# Designing a minibinder against a bacterial DUF6883 domain-containing protein

A leucine in a loop gives this site its character: side chains from two binder helices gather around it, and its backbone offers a place to hydrogen bond. It belongs to the target, a bacterial DUF6883 domain-containing protein, and lies beside strands bearing valines, tyrosines and arginines.

Target sequence: MGFLVPRSKLTEYLLNPRHPEGGSKARFFLSRGFPVDAPEVLEAALLAHAQAAQEVQRRPGLYGDGEVLVLRGPLVCPTGPVLLQSVWYRGEGEDTFRLVTAYPWREK

Starting 87-residue binder: MSLEDVDIFVILVEIAIEELPEEYEEALKILAEKGKILYYYWRKEGPYSPEAKRALKKVKKELAKVENVLKEKMGDDILTEKIKNAV

The two are predicted to dock like this:
Amino acid sequence: MGFLVPRSKLTEYLLNPRHPEGGSKARFFLSRGFPVDAPEVLEAALLAHAQAAQEVQRRPGLYGDGEVLVLRGPLVCPTGPVLLQSVWYRGEGEDTFRLVTAYPWREK
Amino acid sequence: MSLEDVDIFVILVEIAIEELPEEYEEALKILAEKGKILYYYWRKEGPYSPEAKRALKKVKKELAKVENVLKEKMGDDILTEKIKNAV
Repeated sequence: MGFLVPRSKLTEYLLNPRHPEGGSKARFFLSRGFPVDAPEVLEAALLAHAQAAQEVQRRPGLYGDGEVLVLRGPLVCPTGPVLLQSVWYRGEGEDTFRLVTAYPWREK
Repeated sequence: MSLEDVDIFVILVEIAIEELPEEYEEALKILAEKGKILYYYWRKEGPYSPEAKRALKKVKKELAKVENVLKEKMGDDILTEKIKNAV
């Protein structure tokens, strides 16, 4: 199972604190020590997270138009591990899940 | 904004129903339902059909009611931005 983090999502969104929607995700990842000038560090951490994470949910898209995968597990950050939930999408006829979003997960 | 974006947005809202306080459950369910209606008409008749445009307006209305709590729980999301700016 293949995972992909789009380069533009890394540089324009996840590591961009000036994103128009407030940049809270970028502030999170920067606070965990991920460098802006080496986006491949966050990319590698997210891919490792995806390979090791627990599958929380898997469902077809509306009317069967793809597949959504929800994963939960550690993200190994420069400052130490945190628990992360991530959402991935694979379009119809594709074999790779691309990152949609990720956020810290707090145990209940 | 694409049809895939609408699908994924509905899924994120449904995940939020499970993760947010019960007081937001009804508002989030309405948002998800409006998103499914938008998806249906967009898929069937295209994004510029009268029904798809009407459905999009309803999605924007319902999203405005819960946007802050969605951002607080799940962080900023590029899909939310795409929905807000769609025409």

Every structure and binding outcome here is computed, with nothing measured at the bench. Each trial makes its swaps in the best binder so far, called the reference.

## Trial 1: glutamate 4 to glycine, arginine 43 to glutamine, aspartate 76 to threonine

Predicted affinity falls relative to the start. The swaps at position 4 in helix 1 and position 43 in helix 2 remove salt bridges to target Arg98 and Asp65, respectively. In helix 4, binder Asp76 hydrogen bonds to target Tyr13 and the backbone from Gly22 to Ser24, whereas threonine only grazes target Thr101. Any of these losses could contribute.

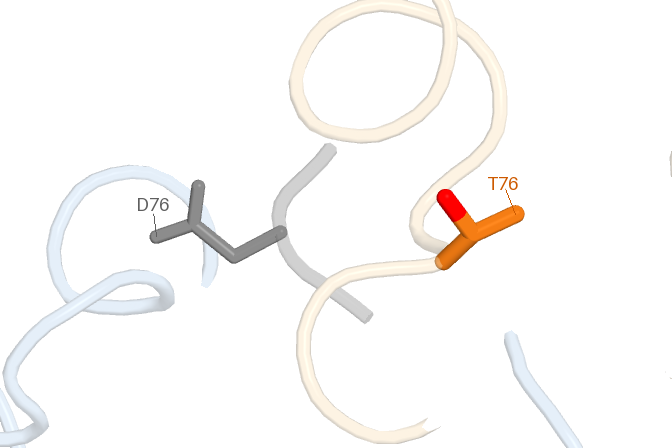
Aspartate 76 to threonine, with the old side chain gray and the new one orange; target residues, blue in other close-ups, are too distant to draw. Each close-up shows one of several predicted models, with close polar atoms joined by dashes; the description keeps to bonds found in a majority of the models.

## Trial 2: glutamate 4 to glycine, aspartate 77 to glutamate, glutamate 81 to lysine

Computed binding goes down sharply, and the binder cannot be placed reliably. Glycine has no side chain to replace binder Glu4 against target Tyr89 and Arg98, and it tends to destabilize helices. Lysine at position 81 might seem a better neighbor for target Glu21, but any benefit is hidden in this combination.

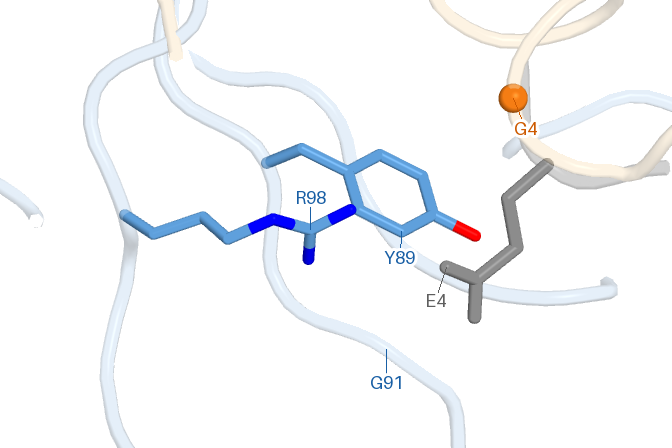
Glutamate 4 to glycine, overlaid on the reference pose with target Tyr89, Gly91 and Arg98.

## Trial 3: isoleucine 8 to tryptophan, glutamate 19 to alanine

This pair is predicted to be strongly deleterious, leaving no trustworthy bound arrangement. Binder Ile8 rests against target Tyr89 and Val100, where tryptophan may be too bulky. Farther along helix 1, alanine cannot reproduce the hydrogen bonds from binder Glu19 to target Gln85 and Tyr103.

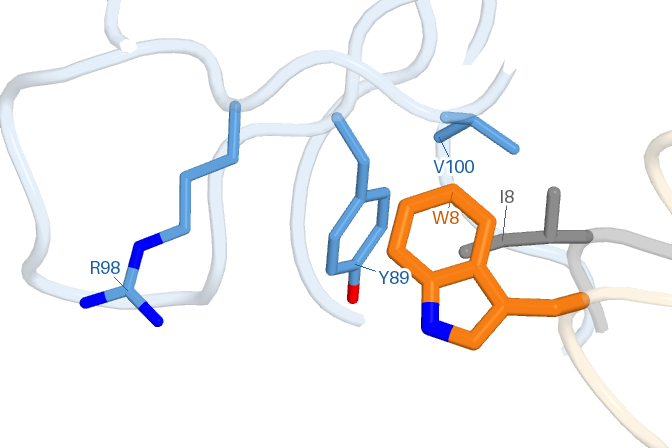
Isoleucine 8 to tryptophan beside target Tyr89, Arg98 and Val100.

## Trial 4: glutamate 19 to phenylalanine, aspartate 76 to tyrosine

With these two aromatics, computed binding goes down. Binder Phe19 still lies against target Trp105 but loses the glutamate's hydrogen bonds. Binder Tyr76 gives up the aspartate's polar network and leans on target Thr101. The rings apparently do not repay what is lost.

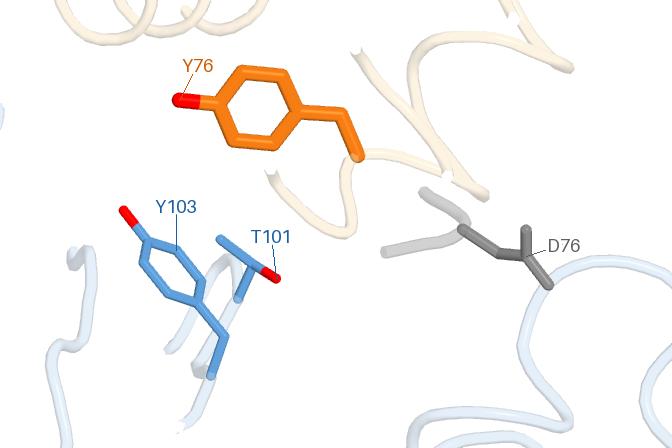
Aspartate 76 to tyrosine near target Thr101 and Tyr103.

## Trial 5: isoleucine 15 to tryptophan, aspartate 77 to phenylalanine

Predicted affinity falls steeply, and the binder's position becomes uncertain. In the reference, binder Ile15 lightly brushes target Val70, Gln85, Val87 and Tyr103, while binder Asp77 skims target Tyr13, Glu21 and Thr101. Light contact need not mean spare room, so crowding is a plausible cause.

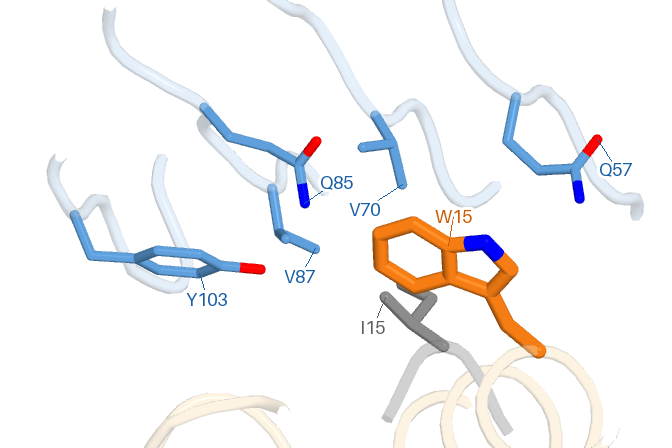
Isoleucine 15 to tryptophan among target Gln57, Val70, Gln85, Val87 and Tyr103.

## Trial 6: aspartate 7 to asparagine, glutamate 19 to glutamine

Computed binding goes up substantially, making this the new reference. Binder Asn7 keeps the hydrogen bond to the backbone of target Leu62 and adds one to that of Asp65. An amide can donate hydrogen bonds as well as accept them, and its neutrality may suit a loop carrying an aspartate.

Binder Gln19 holds on to target Tyr103 and Trp105 but loses its bond to Gln85, while binder Glu18 engages target Gln57 and Arg59. The contacts point toward Asn7, though neither swap is tested alone.

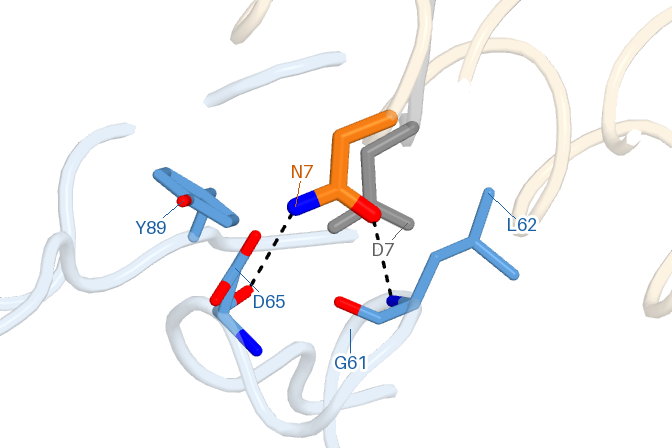
Aspartate 7 to asparagine with target Gly61, Leu62, Asp65 and Tyr89.

## Trial 7: glutamate 22 to proline, glutamate 51 to lysine, threonine 80 to valine

The set is predicted to be roughly neutral and is not kept. These positions, in helices 2, 3 and 4, make no lasting contact with the target before or after, which probably explains why such different chemistry matters so little.

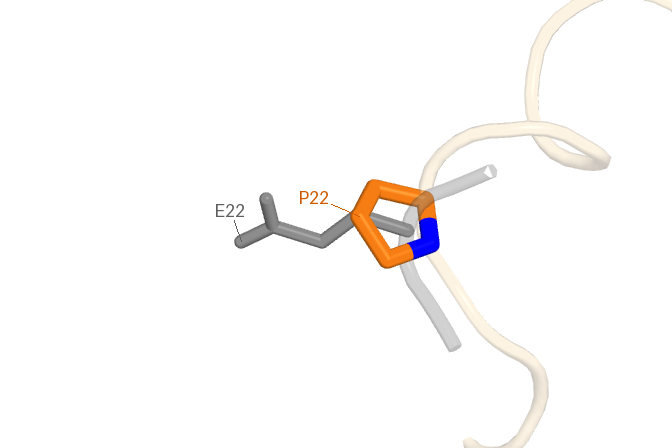
Glutamate 22 to proline, with no target residue near enough to draw.

## Trial 8: isoleucine 15 to leucine, glutamate 18 to aspartate, glutamine 19 to glutamate

Predicted affinity rises, and all three swaps enter the reference. Binder Leu15 reaches target Val87 as well as Val70, and the restored binder Glu19 regains its hydrogen bond to target Gln85. These gains seem to outweigh the shorter binder Asp18 letting go of target Gln57 and Arg59.

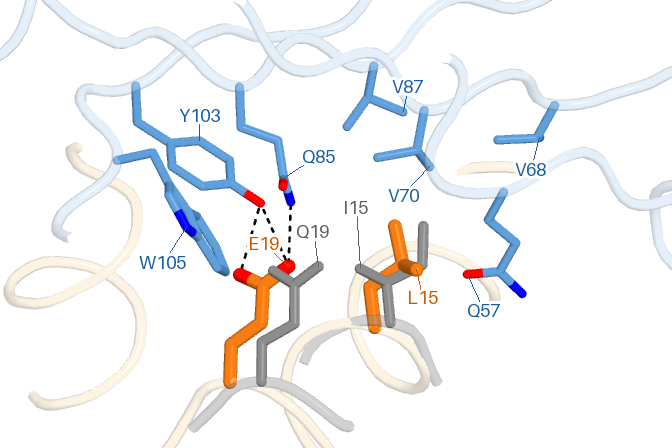
Glutamine 19 to glutamate and isoleucine 15 to leucine, facing target Val70, Gln85, Val87, Tyr103 and Trp105.

## Trial 9: glutamate 4 to alanine, leucine 12 to tyrosine, leucine 15 to glutamate

Here computed binding goes down a long way. Binder Ala4 loses the salt bridge to target Arg98, and binder Tyr12 meets target Tyr13 instead of Val87. Binder Glu15 hydrogen bonds to target Tyr103 but sets a charge against nonpolar Val87, which is probably costly. The whole binder shifts, drawing its Ile11 away from target Arg59 and Gly61.

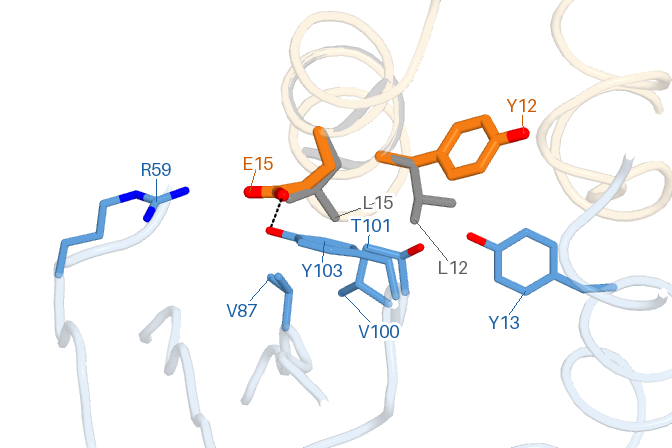
Leucine 15 to glutamate and leucine 12 to tyrosine, with target Tyr13, Val87, Thr101 and Tyr103.

## Trial 10: leucine 15 to isoleucine, aspartate 76 to leucine

These swaps are predicted to be beneficial, and both are carried forward. Binder Leu76 abandons the aspartate's hydrogen bonds and settles against target Thr101. Its neighbors make new ones: the backbone of binder Gly75 to target Thr101, and binder Asp77 to target Tyr13. Because binder Ile15 makes only glancing contacts, the rearrangement around position 76 is the likelier explanation, although it is not isolated.

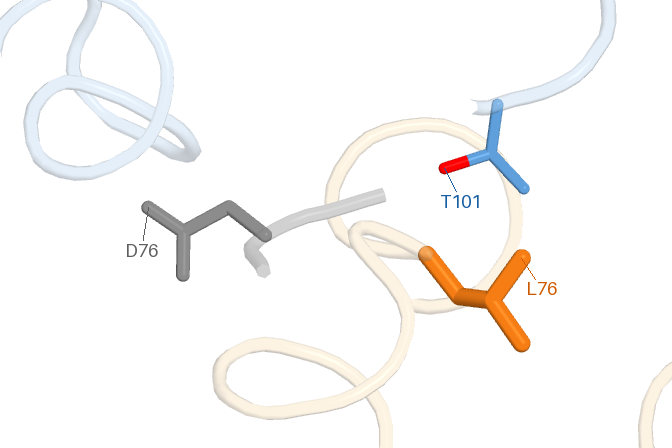
Aspartate 76 to leucine beside target Thr101.

## Trial 11: glutamate 14 to tryptophan, leucine 76 to histidine

Predicted affinity falls far below that of the new reference. Binder Trp14 trades a salt bridge with target Arg59 for a faint touch. Binder His76 hydrogen bonds to target Glu21 and, through its backbone, Tyr13, but leaves Thr101, which also loses its bond to the backbone of binder Met74. The new polar contacts appear to be poor compensation.

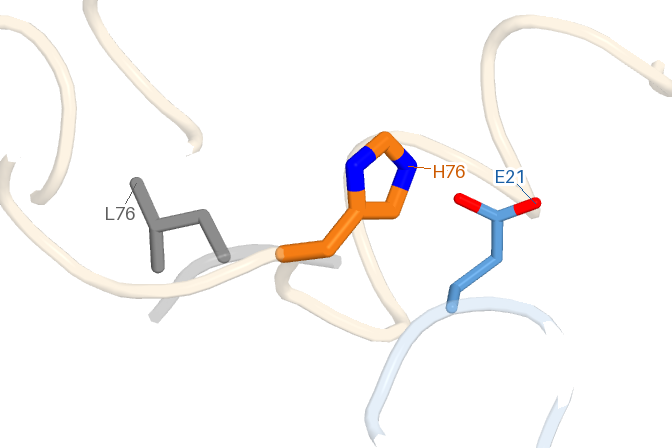
Leucine 76 to histidine beside target Glu21.

## Trial 12: glutamate 19 to glutamine, glutamate 51 to lysine, lysine 71 to arginine

Computed binding goes down. Binder Arg71 in helix 3 gains a salt bridge to target Glu21, but binder Gln19 bonds to neither target Gln85 nor Tyr103, and binder Met74 and Leu76 release target Thr101. Glutamine 19 is also part of the favorable pair in trial 6, so either its effect depends on context or Asn7 masks a cost there.

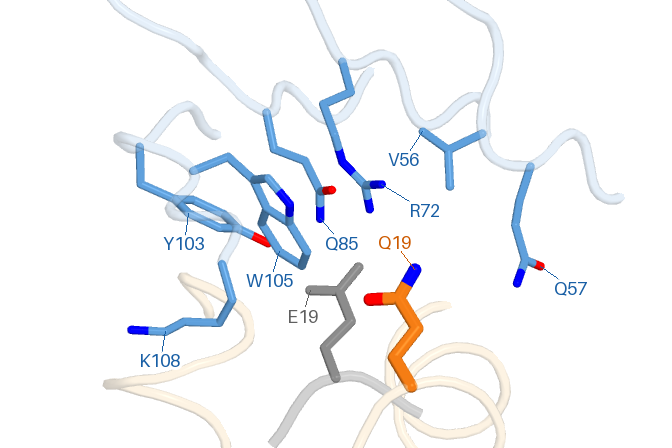
Glutamate 19 to glutamine near target Gln57, Gln85, Tyr103 and Trp105.

## Trial 13: glutamate 4 to glutamine, asparagine 7 to arginine

The combination is predicted to be severely deleterious, and no convincing complex emerges. Binder Gln4 lacks the charge to pair with target Arg98. Arginine at position 7 is probably too long to reproduce asparagine's close bonds with the target loop.

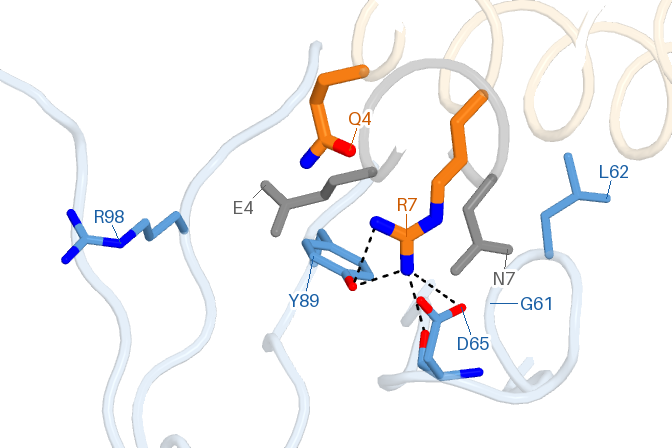
Asparagine 7 to arginine and glutamate 4 to glutamine, with target Gly61, Leu62, Asp65, Tyr89 and Arg98.

## Trial 14: valine 10 to methionine, glutamate 81 to histidine

Predicted affinity falls. Binder Met10 still touches target Leu62, and binder His81 stays against target Glu21 without the former charge repulsion. Binder Ile11 does lose contact with target Leu62, but the contacts offer no clear explanation.

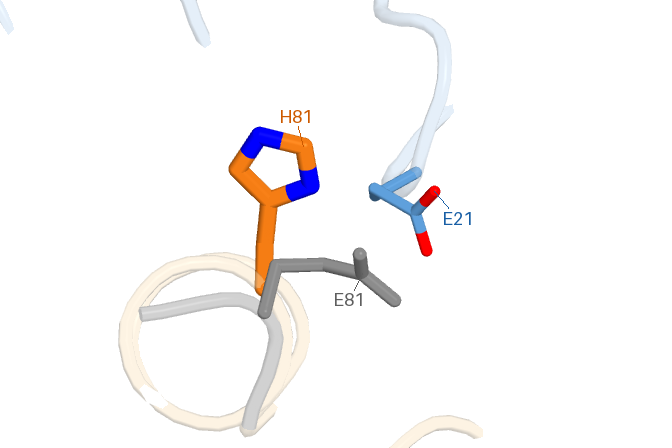
Glutamate 81 to histidine next to target Glu21.

## Trial 15: asparagine 7 to methionine, arginine 43 to asparagine

Together these are predicted to be deleterious. Binder Met7 lies against target Gly61, Leu62 and Tyr89 without asparagine's bonds to the loop backbone. Binder Asn43 keeps contact with target Tyr63 but forfeits the salt bridge to Asp65. Both swaps strip polar contacts from the same loop, suggesting that packing alone holds it less well.

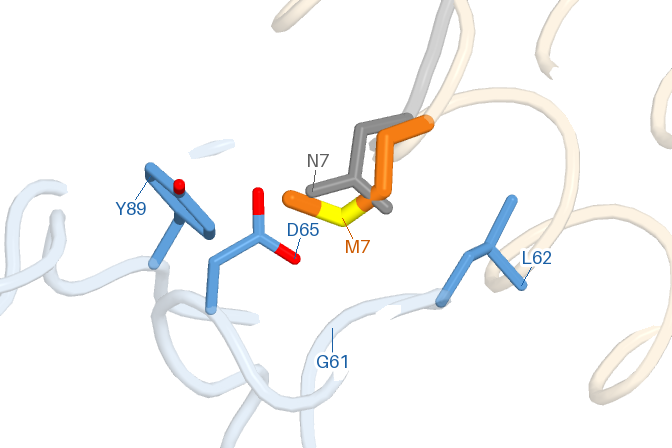
Asparagine 7 to methionine among target Gly61, Leu62, Asp65 and Tyr89.

## Trial 16: glutamate 4 to tyrosine, glutamate 14 to glycine, glutamate 19 to leucine

Computed binding goes down heavily. Binder Tyr4 still meets target Tyr89, and binder Gly14 makes a backbone hydrogen bond to target Arg59, but both positions lose their salt bridges. Binder Leu19 touches target Val56 in place of Gln85, Tyr103 and Trp105. Helix 1 probably suffers from losing polar anchors all along its length.

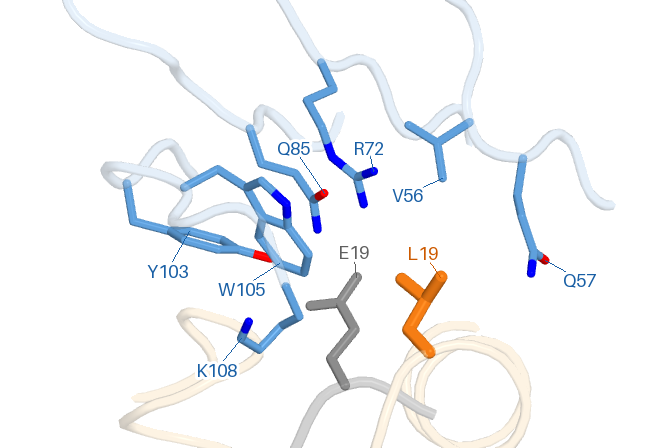
Glutamate 19 to leucine near target Val56, Gln85, Tyr103 and Trp105.

## The best design: aspartate 7 to asparagine, glutamate 18 to aspartate, aspartate 76 to leucine

The reference from trial 10 ranks highest, with a confidently modelled interface and predicted binding far above the start. Positions 15 and 19 end with their original residues.

Final sequence: MSLEDVNIFVILVEIAIDELPEEYEEALKILAEKGKILYYYWRKEGPYSPEAKRALKKVKKELAKVENVLKEKMGLDILTEKIKNAV

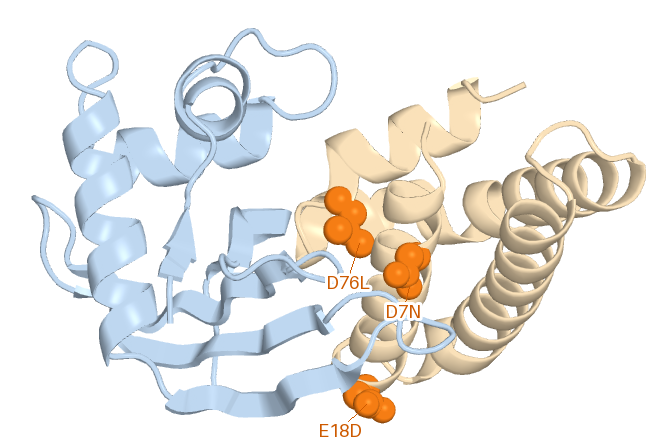
The whole final complex, with the target pale blue, the binder pale orange and side chains that differ from the start as orange spheres.

## What this target wants from a binder

The predictions favor a first helix with medium-sized aliphatic side chains facing the target's strands: binder Ile8, Ile11, Leu12 and isoleucine or leucine at 15. Around them they favor glutamates, at 4 for target Arg98, at 14 for target Arg59, and at 19 for target Gln85 and Tyr103.

For the target loop from Gly61 to Asp65, the preferred partner is a small neutral amide at binder position 7, supported by binder Val10, Lys36, Tyr39 and Arg43. Elsewhere, the best model sets binder Leu76 against target Thr101, which also bonds to the backbone of binder Met74 and Gly75, while binder Asp77 bonds to target Tyr13.

Since the swaps come in groups, each single-position preference is an inference. With that caution, the predictions argue against large aromatics at binder positions 8, 12 and 15, a charge at 15, long side chains at 7, and removing the charges at 4, 14 and 43.